Antibody variants against a Clostridium RusA endodeoxyribonuclease

A phenylalanine near the end of the target chain offers an antibody two kinds of contact: an aromatic ring to lean against and a strand backbone to hydrogen-bond with. It belongs to a RusA family crossover junction endodeoxyribonuclease from Clostridium, and the binder is an antibody Fv.

Target sequence: MLQGARWKIPRRLYKALIVAYYKIPKSYSKKRVQAIRDGLEKPIKKPDADNIAKIILDSLNGIAYKDDSQIIELSVIKRYTEENERVEFELI

Starting Fv: VH: EVQLVESGGGLVQPGGSLRLSCAASGFTSSFNVLNWVRQAPGKGLEWVSWITNKDGNTYYADSVKGRFTISRDNAKNSLSLQMNSLRDEDTAVYYCARLILTVYNSGIDVWGQGTTVTVSS VL: DIQMTQSPSSVSASVGDRVTITCRASQGIGKGLAWYQQKPGKAPKFLIYAASNLHSGVPSRFSGSGSGTDFTLTISSLQPEDFATYYCLQFRSRAWTFGGGTKVEIK

Predicted starting complex, target first:
């Protein structure tokens, strides 16, 4: 008998997209920089994608959402940038 | 190129009210956090409040809770600070500022020029 | 709330000097610390993010280090344009906290 049971109202659930932009090292050759611009080379240096996810989701806990348990799907993409290093975050 | 321009500062008596505005430009649709930071004459920087573009979540410094209200209009990329029950210690230059996220953490990367609020009898 | 203790409160230095400024957090903040430069009558200028990474356009004479609770900003060879007040900022907690500032003055 389910009489008297209180249905737990689901918290709002999110999908999150994190795009991490890494600065191109100044020591790279012009040929290597061009390969990056052509999309042939992606960043393999630290922080790794799982560390980035932990850092960003922890830093936005209590800011973007009440609890990071509300994130049911997560994508982390690593790319190079010729601008300042940054992370772009999207909550769906 | 993100730009932030504050306005609305002025002279007000204790107990009075004032509304500050900040025009933001150059933003993408990505998640962002806008802030008010103030600096009393001859003093250091003090964080006042932040607001997110997603869901409008807010947080306030204890010194202003219950008296100040941060708000934003995402369609116009404008930020506001409604200041009520003003006190002498609220006298400061008020800056609008943006949070940036990085691969390591976060920080305020863009500041406006500031607008001056003077609370005086 | 996380308290930030910045020292010294001021330093007198000559052009060419090495200047070191410290910030200490009351609890661990990882690398969640930024450094700012402010000249009189101007908005703060972003120098260093994540304790050690130079913002675009910041001269290489500036460097930052530290993790956890203890952080330093170093100017390896002070230039005339570096006379200013410097602030650290933590943003690990929801309530963000600046250090008290360090004024770098001409000797």

All structures here are computed, and whether a change helps or harms binding is a prediction that no experiment has checked. Residues are numbered sequentially along each chain, without an antibody numbering scheme.

In the starting model, that phenylalanine, target Phe89, pairs its backbone with heavy-chain Phe31, while target Val87 pairs likewise with heavy-chain Leu101. CDR-H2 and CDR-L3 meet a target loop running through Gly62, Ile63 and Ala64. Each step makes one change to the parent sequence, meaning the best design so far, and is ranked against it.

Step 1. What does heavy-chain T102L, in CDR-H3, do to the design?

Prediction: It ranks better, and Leu102 enters the parent sequence. Threonine and leucine both only graze target Ile56, Glu85, Arg86 and Val87, so their own contacts do not explain the gain. Neighboring heavy-chain Val103 moves from target Ala20 and Tyr22 onto Val87, suggesting that the loop settles differently.

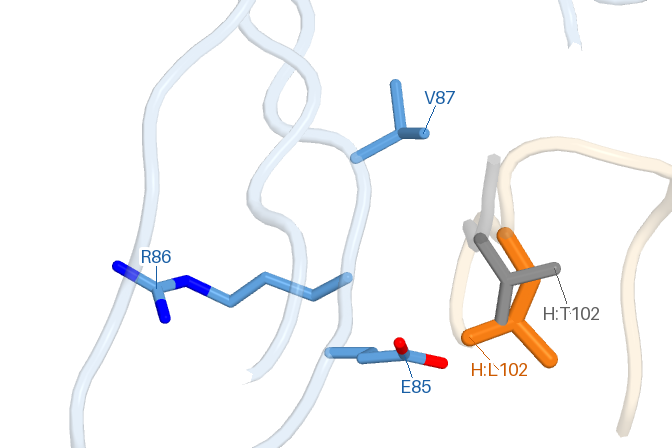
Heavy-chain T102L is shown with the old side chain in gray, the new one in orange, and target Glu85, Arg86 and Val87 in blue. These views use one predicted model apiece and draw its polar contacts as dashes; the discussion ignores those that don't recur across predictions.

Step 2. How does heavy-chain L101R fare, one position earlier?

Prediction: The variant ranks far worse and is dropped. Leu101 rests against target Leu60, Val87 and Phe89 while making its backbone hydrogen bond to Val87. The arginine variant cannot be placed reliably, but burying a charge among those nonpolar side chains is a likely cost.

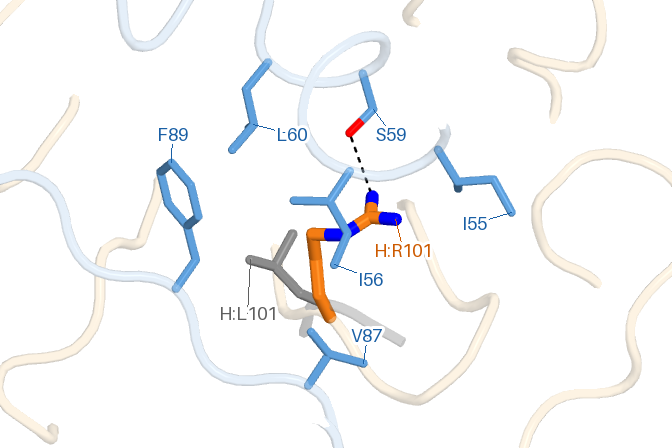
Heavy-chain L101R is shown with target Ile55, Ile56, Ser59, Leu60, Val87 and Phe89.

Step 3. What happens when heavy-chain L102N puts an amide in CDR-H3?

Prediction: It ranks worse, so leucine stays. Asparagine still brushes target Ile56, Arg86 and Val87, losing only a faint contact with Glu85. Since leucine outranks both threonine and asparagine, this position may prefer a nonpolar side chain, even without close packing.

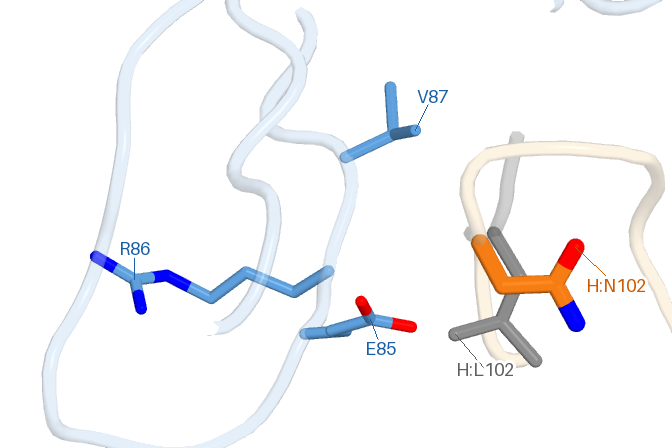
Heavy-chain L102N appears beside target Glu85, Arg86 and Val87.

Step 4. Further along CDR-H3, what is the effect of heavy-chain Y104Q?

Prediction: The rank is about the same, and the parent sequence keeps tyrosine. Its ring lies against target Pro47, whereas glutamine only skims Pro47 and Ile55. Aromatic rings often pair well with proline, but this pairing appears to contribute little.

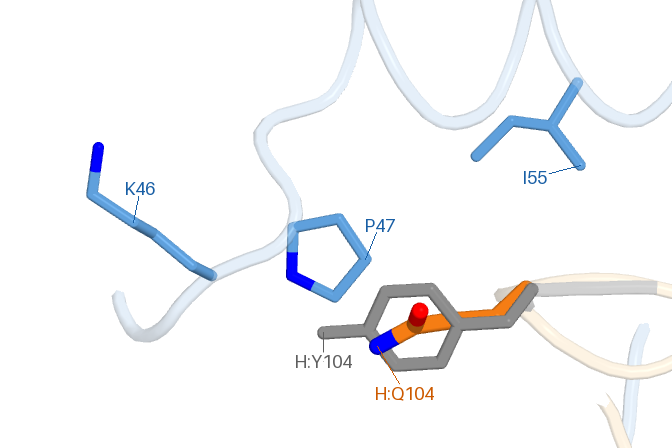
Heavy-chain Y104Q is drawn with target Lys46, Pro47 and Ile55.

Step 5. How does the design respond to heavy-chain N57Y in CDR-H2?

Prediction: It ranks far worse, and Asn57 remains. Asparagine hydrogen-bonds to the backbone of target Ile63 and Ala64. Tyrosine instead bonds to target Tyr14 and leans on Ala64 and Tyr65. These new contacts apparently cannot replace a small amide fitted to the loop's backbone.

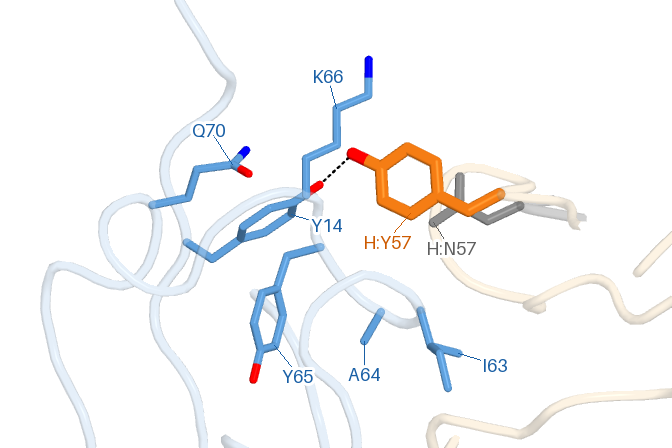
Heavy-chain N57Y is shown near target Tyr14, Ile63, Ala64 and Tyr65.

Step 6. What follows from light-chain R94F in CDR-L3?

Prediction: This change ranks far worse and is set aside. Arg94 lies against target Gly62. The model finds no dependable arrangement for the phenylalanine variant, so there are no new contacts to compare. A rigid ring may fit poorly beside this loop.

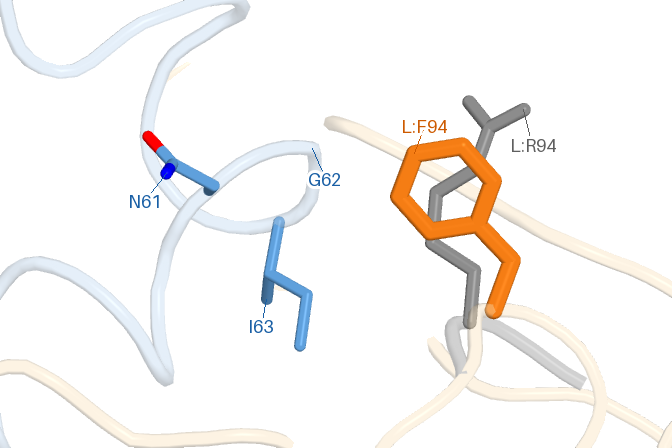
Light-chain R94F is overlaid on the parent's pose, with target Asn61, Gly62 and Ile63.

Step 7. Where does heavy-chain K54A, in CDR-H2, place the design?

Prediction: It ranks worse, so lysine is retained. Lys54 presses against target Leu91 and hydrogen-bonds to its backbone, although it also sits near the like charge of target Arg12. Alanine removes that charge but scarcely reaches target Ala64 and Leu91. The lost contacts seem to outweigh any relief from repulsion.

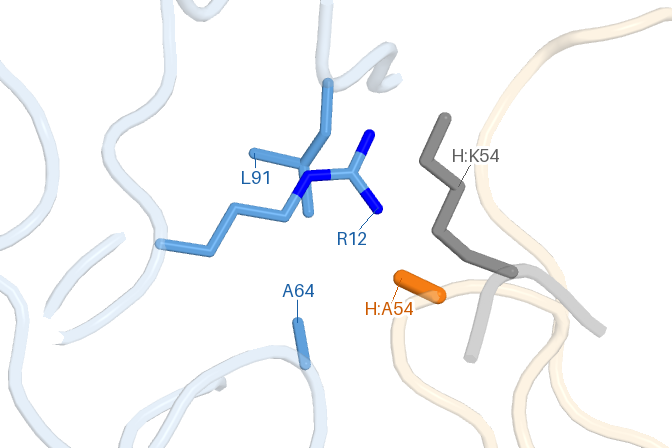
Heavy-chain K54A appears with target Arg12, Ala64 and Leu91.

Step 8. How does light-chain R94Y compare with the parent sequence?

Prediction: Tyrosine ranks worse and is not kept. It meets target Gly62 just as arginine does, so the contacts leave the drop unexplained. Together with the phenylalanine result, it suggests that aromatic side chains are unwelcome here.

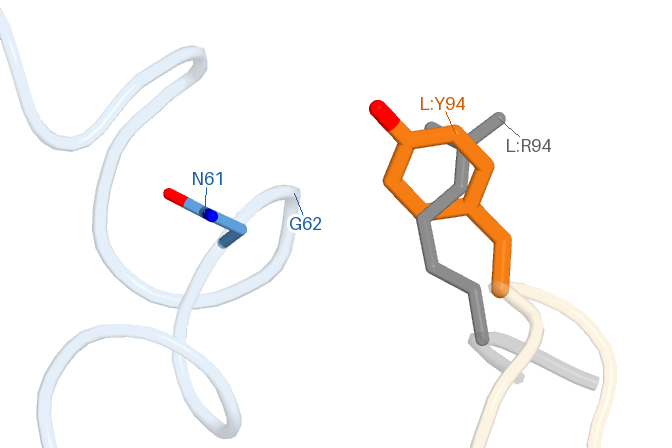
Light-chain R94Y is drawn beside target Asn61 and Gly62.

Step 9. What does light-chain R94T do at the same position?

Prediction: The two designs rank about level, and arginine stays. Threonine preserves the contact with target Gly62 despite being short and neutral. Neither the reach nor the charge of arginine appears necessary.

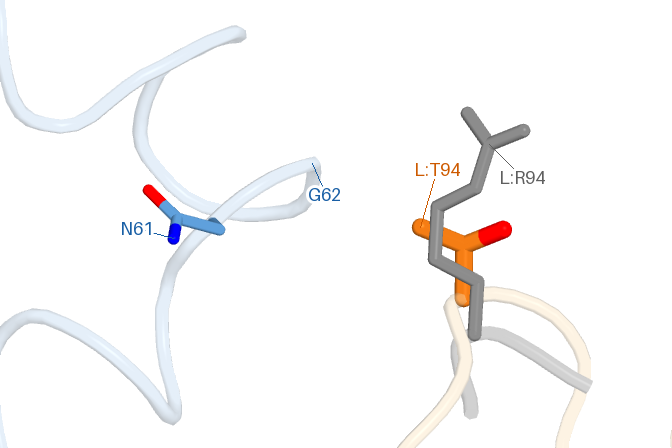
Light-chain R94T is shown with target Asn61 and Gly62.

Step 10. Back in CDR-H2, how does heavy-chain N57V fare?

Prediction: Valine ranks worse and is discarded. Its side chain cannot make asparagine's hydrogen bonds to the backbone of target Ile63 and Ala64, and it only grazes Ile63. A new bond from light-chain Ser56 to target Asn84 does not compensate. Both replacements of Asn57 thus point to the value of bonding to the loop's backbone.

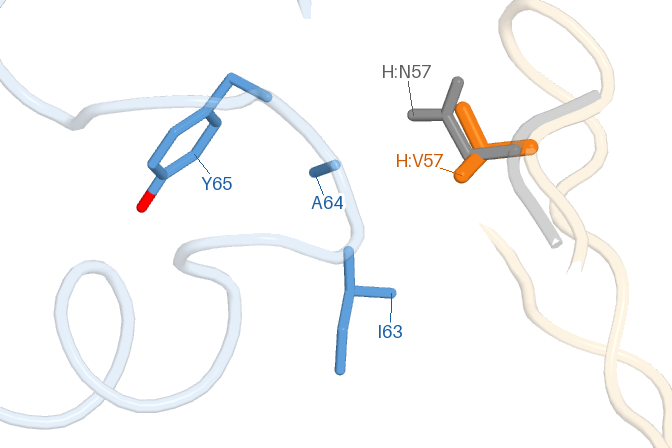
Heavy-chain N57V appears beside target Ile63, Ala64 and Tyr65.

Step 11. What comes of heavy-chain S106I in CDR-H3?

Prediction: The variant ranks better and becomes the parent sequence, now carrying T102L and S106I. Serine has no lasting contact with the target, while isoleucine just reaches Ser59 on a target helix. Heavy-chain Asn105 also gains a hydrogen bond to Ser59. The bulkier side chain may help position the loop against this helix.

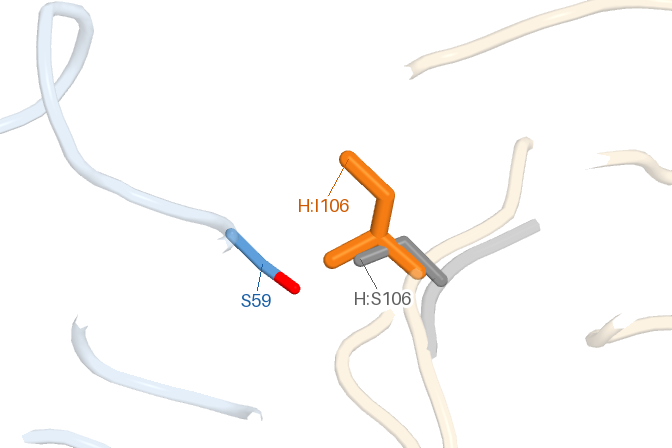
Heavy-chain S106I is shown next to target Ser59.

Step 12. How does the design rank with heavy-chain Y104W?

Prediction: There is little difference, so Tyr104 stays. Tryptophan keeps the contact with target Pro47 and extends across Lys46 and Ile55. With glutamine touching less and tryptophan touching more at a similar rank, contact area here seems to matter little.

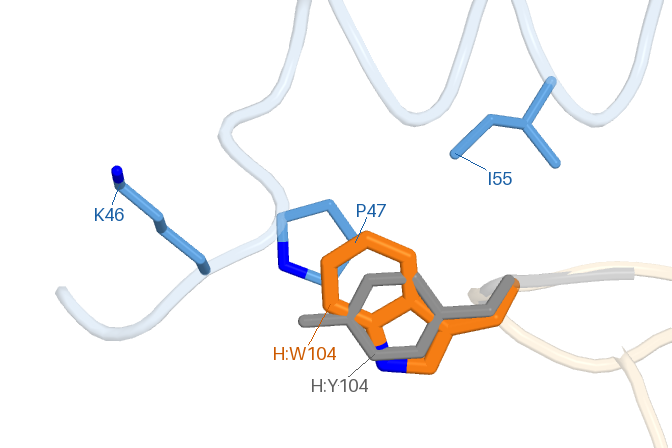
Heavy-chain Y104W is drawn with target Lys46, Pro47 and Ile55.

Step 13. What is the result of heavy-chain L101E in CDR-H3?

Prediction: It ranks far worse, and leucine is kept. Glutamate preserves the backbone bond to target Val87 and still lies against Val87 and Phe89, but loses Leu60. Heavy-chain Phe31 also loses its backbone bond to target Phe89. Charges of both signs fare badly here, consistent with a patch that needs a hydrophobic partner.

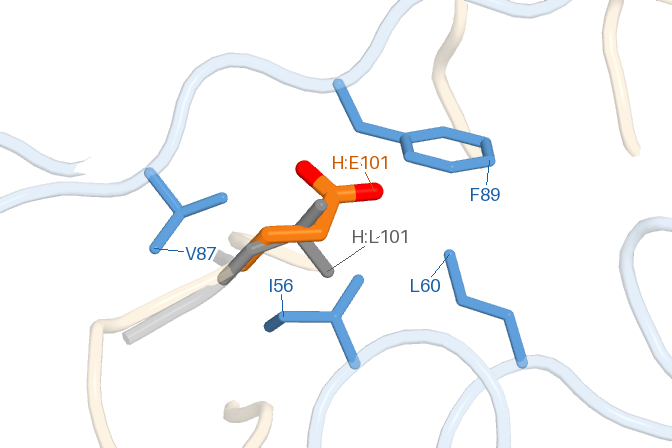
Heavy-chain L101E appears among target Ile56, Leu60, Val87 and Phe89.

Step 14. What happens with heavy-chain D55Y in CDR-H2?

Prediction: The design ranks worse, leaving Asp55 in place. Aspartate forms a salt bridge with target Arg12 and a hydrogen bond to Tyr14. Tyrosine trades these for contact with target Ala64 and Leu91 and a bond to the Leu91 backbone, while heavy-chain Lys54 loses its hold on Leu91 and its proximity to Arg12. Heavy-chain Val103 and Ile106 settle onto target Tyr22 and Ser59, respectively, but this apparently does not repay the disruption in CDR-H2.

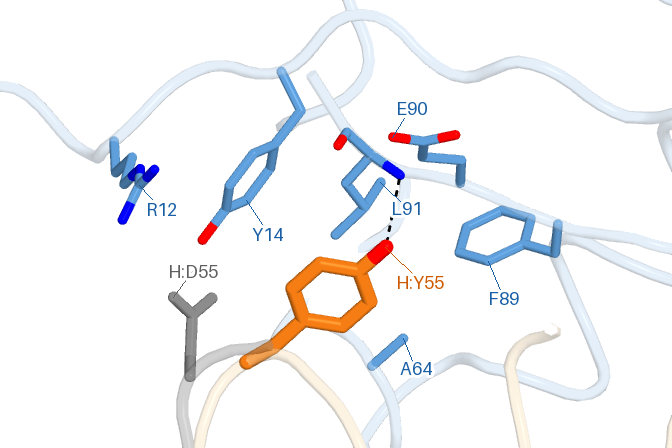
Heavy-chain D55Y is shown with target Arg12, Tyr14, Ala64 and Leu91.

Step 15. How does light-chain R94T fare now that the parent sequence includes heavy-chain Ile106?

Prediction: Again it ranks about the same and is not adopted. Threonine maintains arginine's contact with target Gly62. Heavy-chain Lys54 loses its hydrogen bond to the target Leu91 backbone, which suggests that this bond alone does not account for the K54A result.

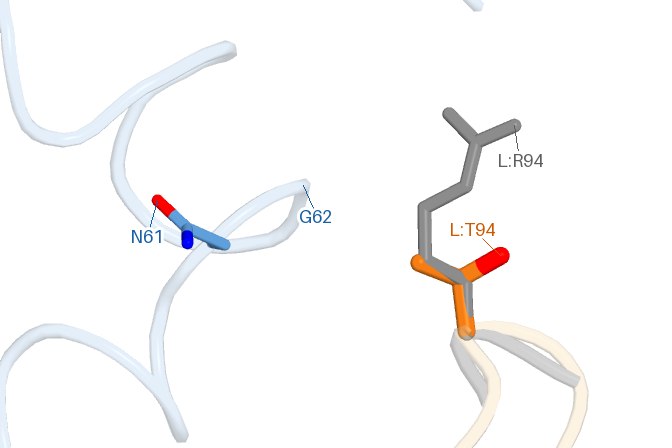
Light-chain R94T appears next to target Asn61 and Gly62.

Step 16. What is the effect of light-chain R94L?

Prediction: The rank is essentially unchanged, and Arg94 remains. Leucine, too, rests on target Gly62. Because this nonpolar residue is tolerated, the trouble with phenylalanine and tyrosine more plausibly lies in ring shape or bulk than in hydrophobicity.

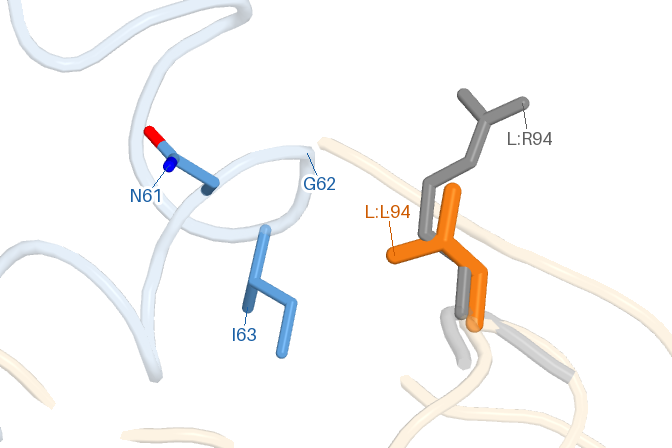
Light-chain R94L is drawn with target Asn61, Gly62 and Ile63.

Step 17. In CDR-H1, what does heavy-chain S30N do?

Prediction: It ranks roughly even with the parent sequence, which keeps serine. Ser30 lightly brushes target Phe89, Glu90 and Leu91. Asparagine sits more firmly against Glu90 and hydrogen-bonds to the Leu91 backbone, perhaps gaining only as much as it gives up in bonds to water.

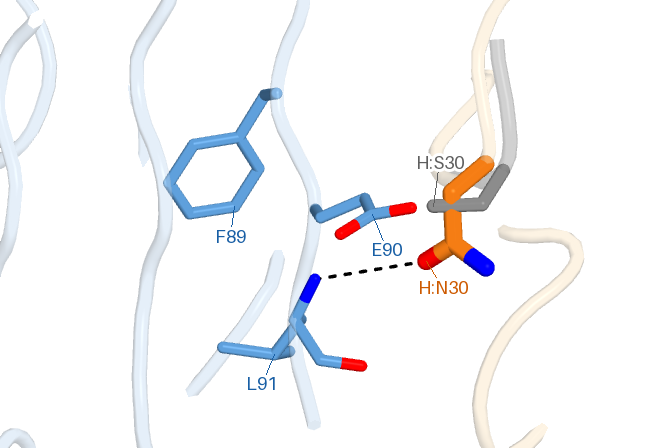
Heavy-chain S30N is shown beside target Phe89, Glu90 and Leu91.

Step 18. How does the design respond to heavy-chain N105G in CDR-H3?

Prediction: It ranks far better, and Gly105 is carried forward. Asparagine's hydrogen bond to target Ser59 disappears, and glycine only skims Ile55 and Ser59. However, heavy-chain Val103 now nestles against target Ile52, and heavy-chain Ile106 closes onto Ser59. With no side chain and more backbone freedom, glycine probably lets its neighbors fit the helix more closely.

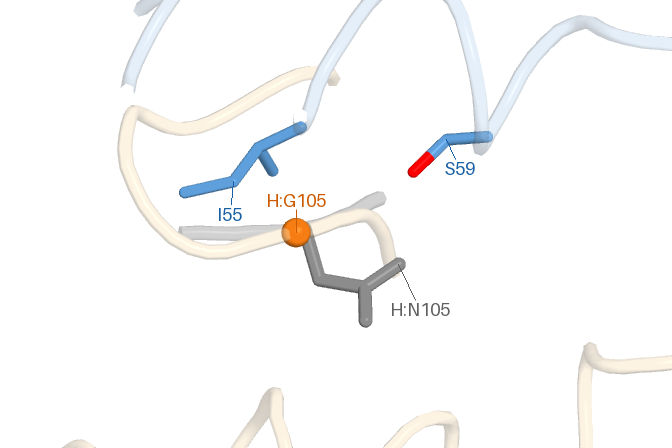
Heavy-chain N105G appears with target Ile55 and Ser59.

The best design of the series combines heavy-chain T102L, N105G and S106I. It ranks far better than the starting Fv, and its interface is predicted with confidence.

Final Fv: VH: EVQLVESGGGLVQPGGSLRLSCAASGFTSSFNVLNWVRQAPGKGLEWVSWITNKDGNTYYADSVKGRFTISRDNAKNSLSLQMNSLRDEDTAVYYCARLILLVYGIGIDVWGQGTTVTVSS VL: DIQMTQSPSSVSASVGDRVTITCRASQGIGKGLAWYQQKPGKAPKFLIYAASNLHSGVPSRFSGSGSGTDFTLTISSLQPEDFATYYCLQFRSRAWTFGGGTKVEIK

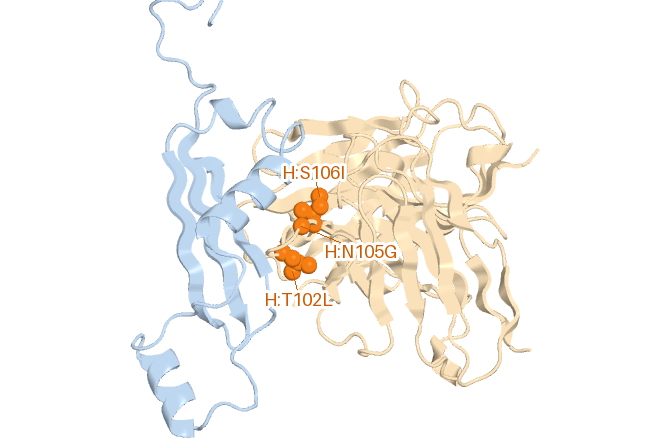
The whole final complex is shown with the target in pale blue, the binder in pale orange and the side chains that differ from the start as orange spheres.

The predictions favor a binder that combines hydrophobic packing with backbone pairing along the target strand. Heavy-chain Leu101 covers target Leu60, Val87 and Phe89 and bonds to the Val87 backbone. Heavy-chain Phe31, never varied here, covers target Leu60, Ala64 and Phe89 and bonds to the Phe89 backbone. Elsewhere in CDR-H3, the favored residues are leucine at 102, glycine at 105 and isoleucine at 106, with heavy-chain Val103 reaching target Pro47 and Ile52.

In CDR-H2, the predictions favor short polar side chains: heavy-chain Asn57 for the backbone of target Ile63, and heavy-chain Asp55 for target Tyr14. Heavy-chain Lys54 is preferred to alanine, although neither its contacts nor the Asp55 salt bridge persist in the final model. Heavy-chain Trp50 and Thr52 and light-chain Trp96 gather around target Ile63, but their importance is untested.

Heavy-chain positions 30 and 104 tolerate the alternatives tried, and light-chain position 94 accepts arginine, threonine or leucine. The changes to avoid, by these predictions, are a charge at heavy-chain 101, a small polar residue at heavy-chain 102, loss of the hydrogen-bonding pattern at heavy-chain 55 and 57, and an aromatic ring at light-chain 94.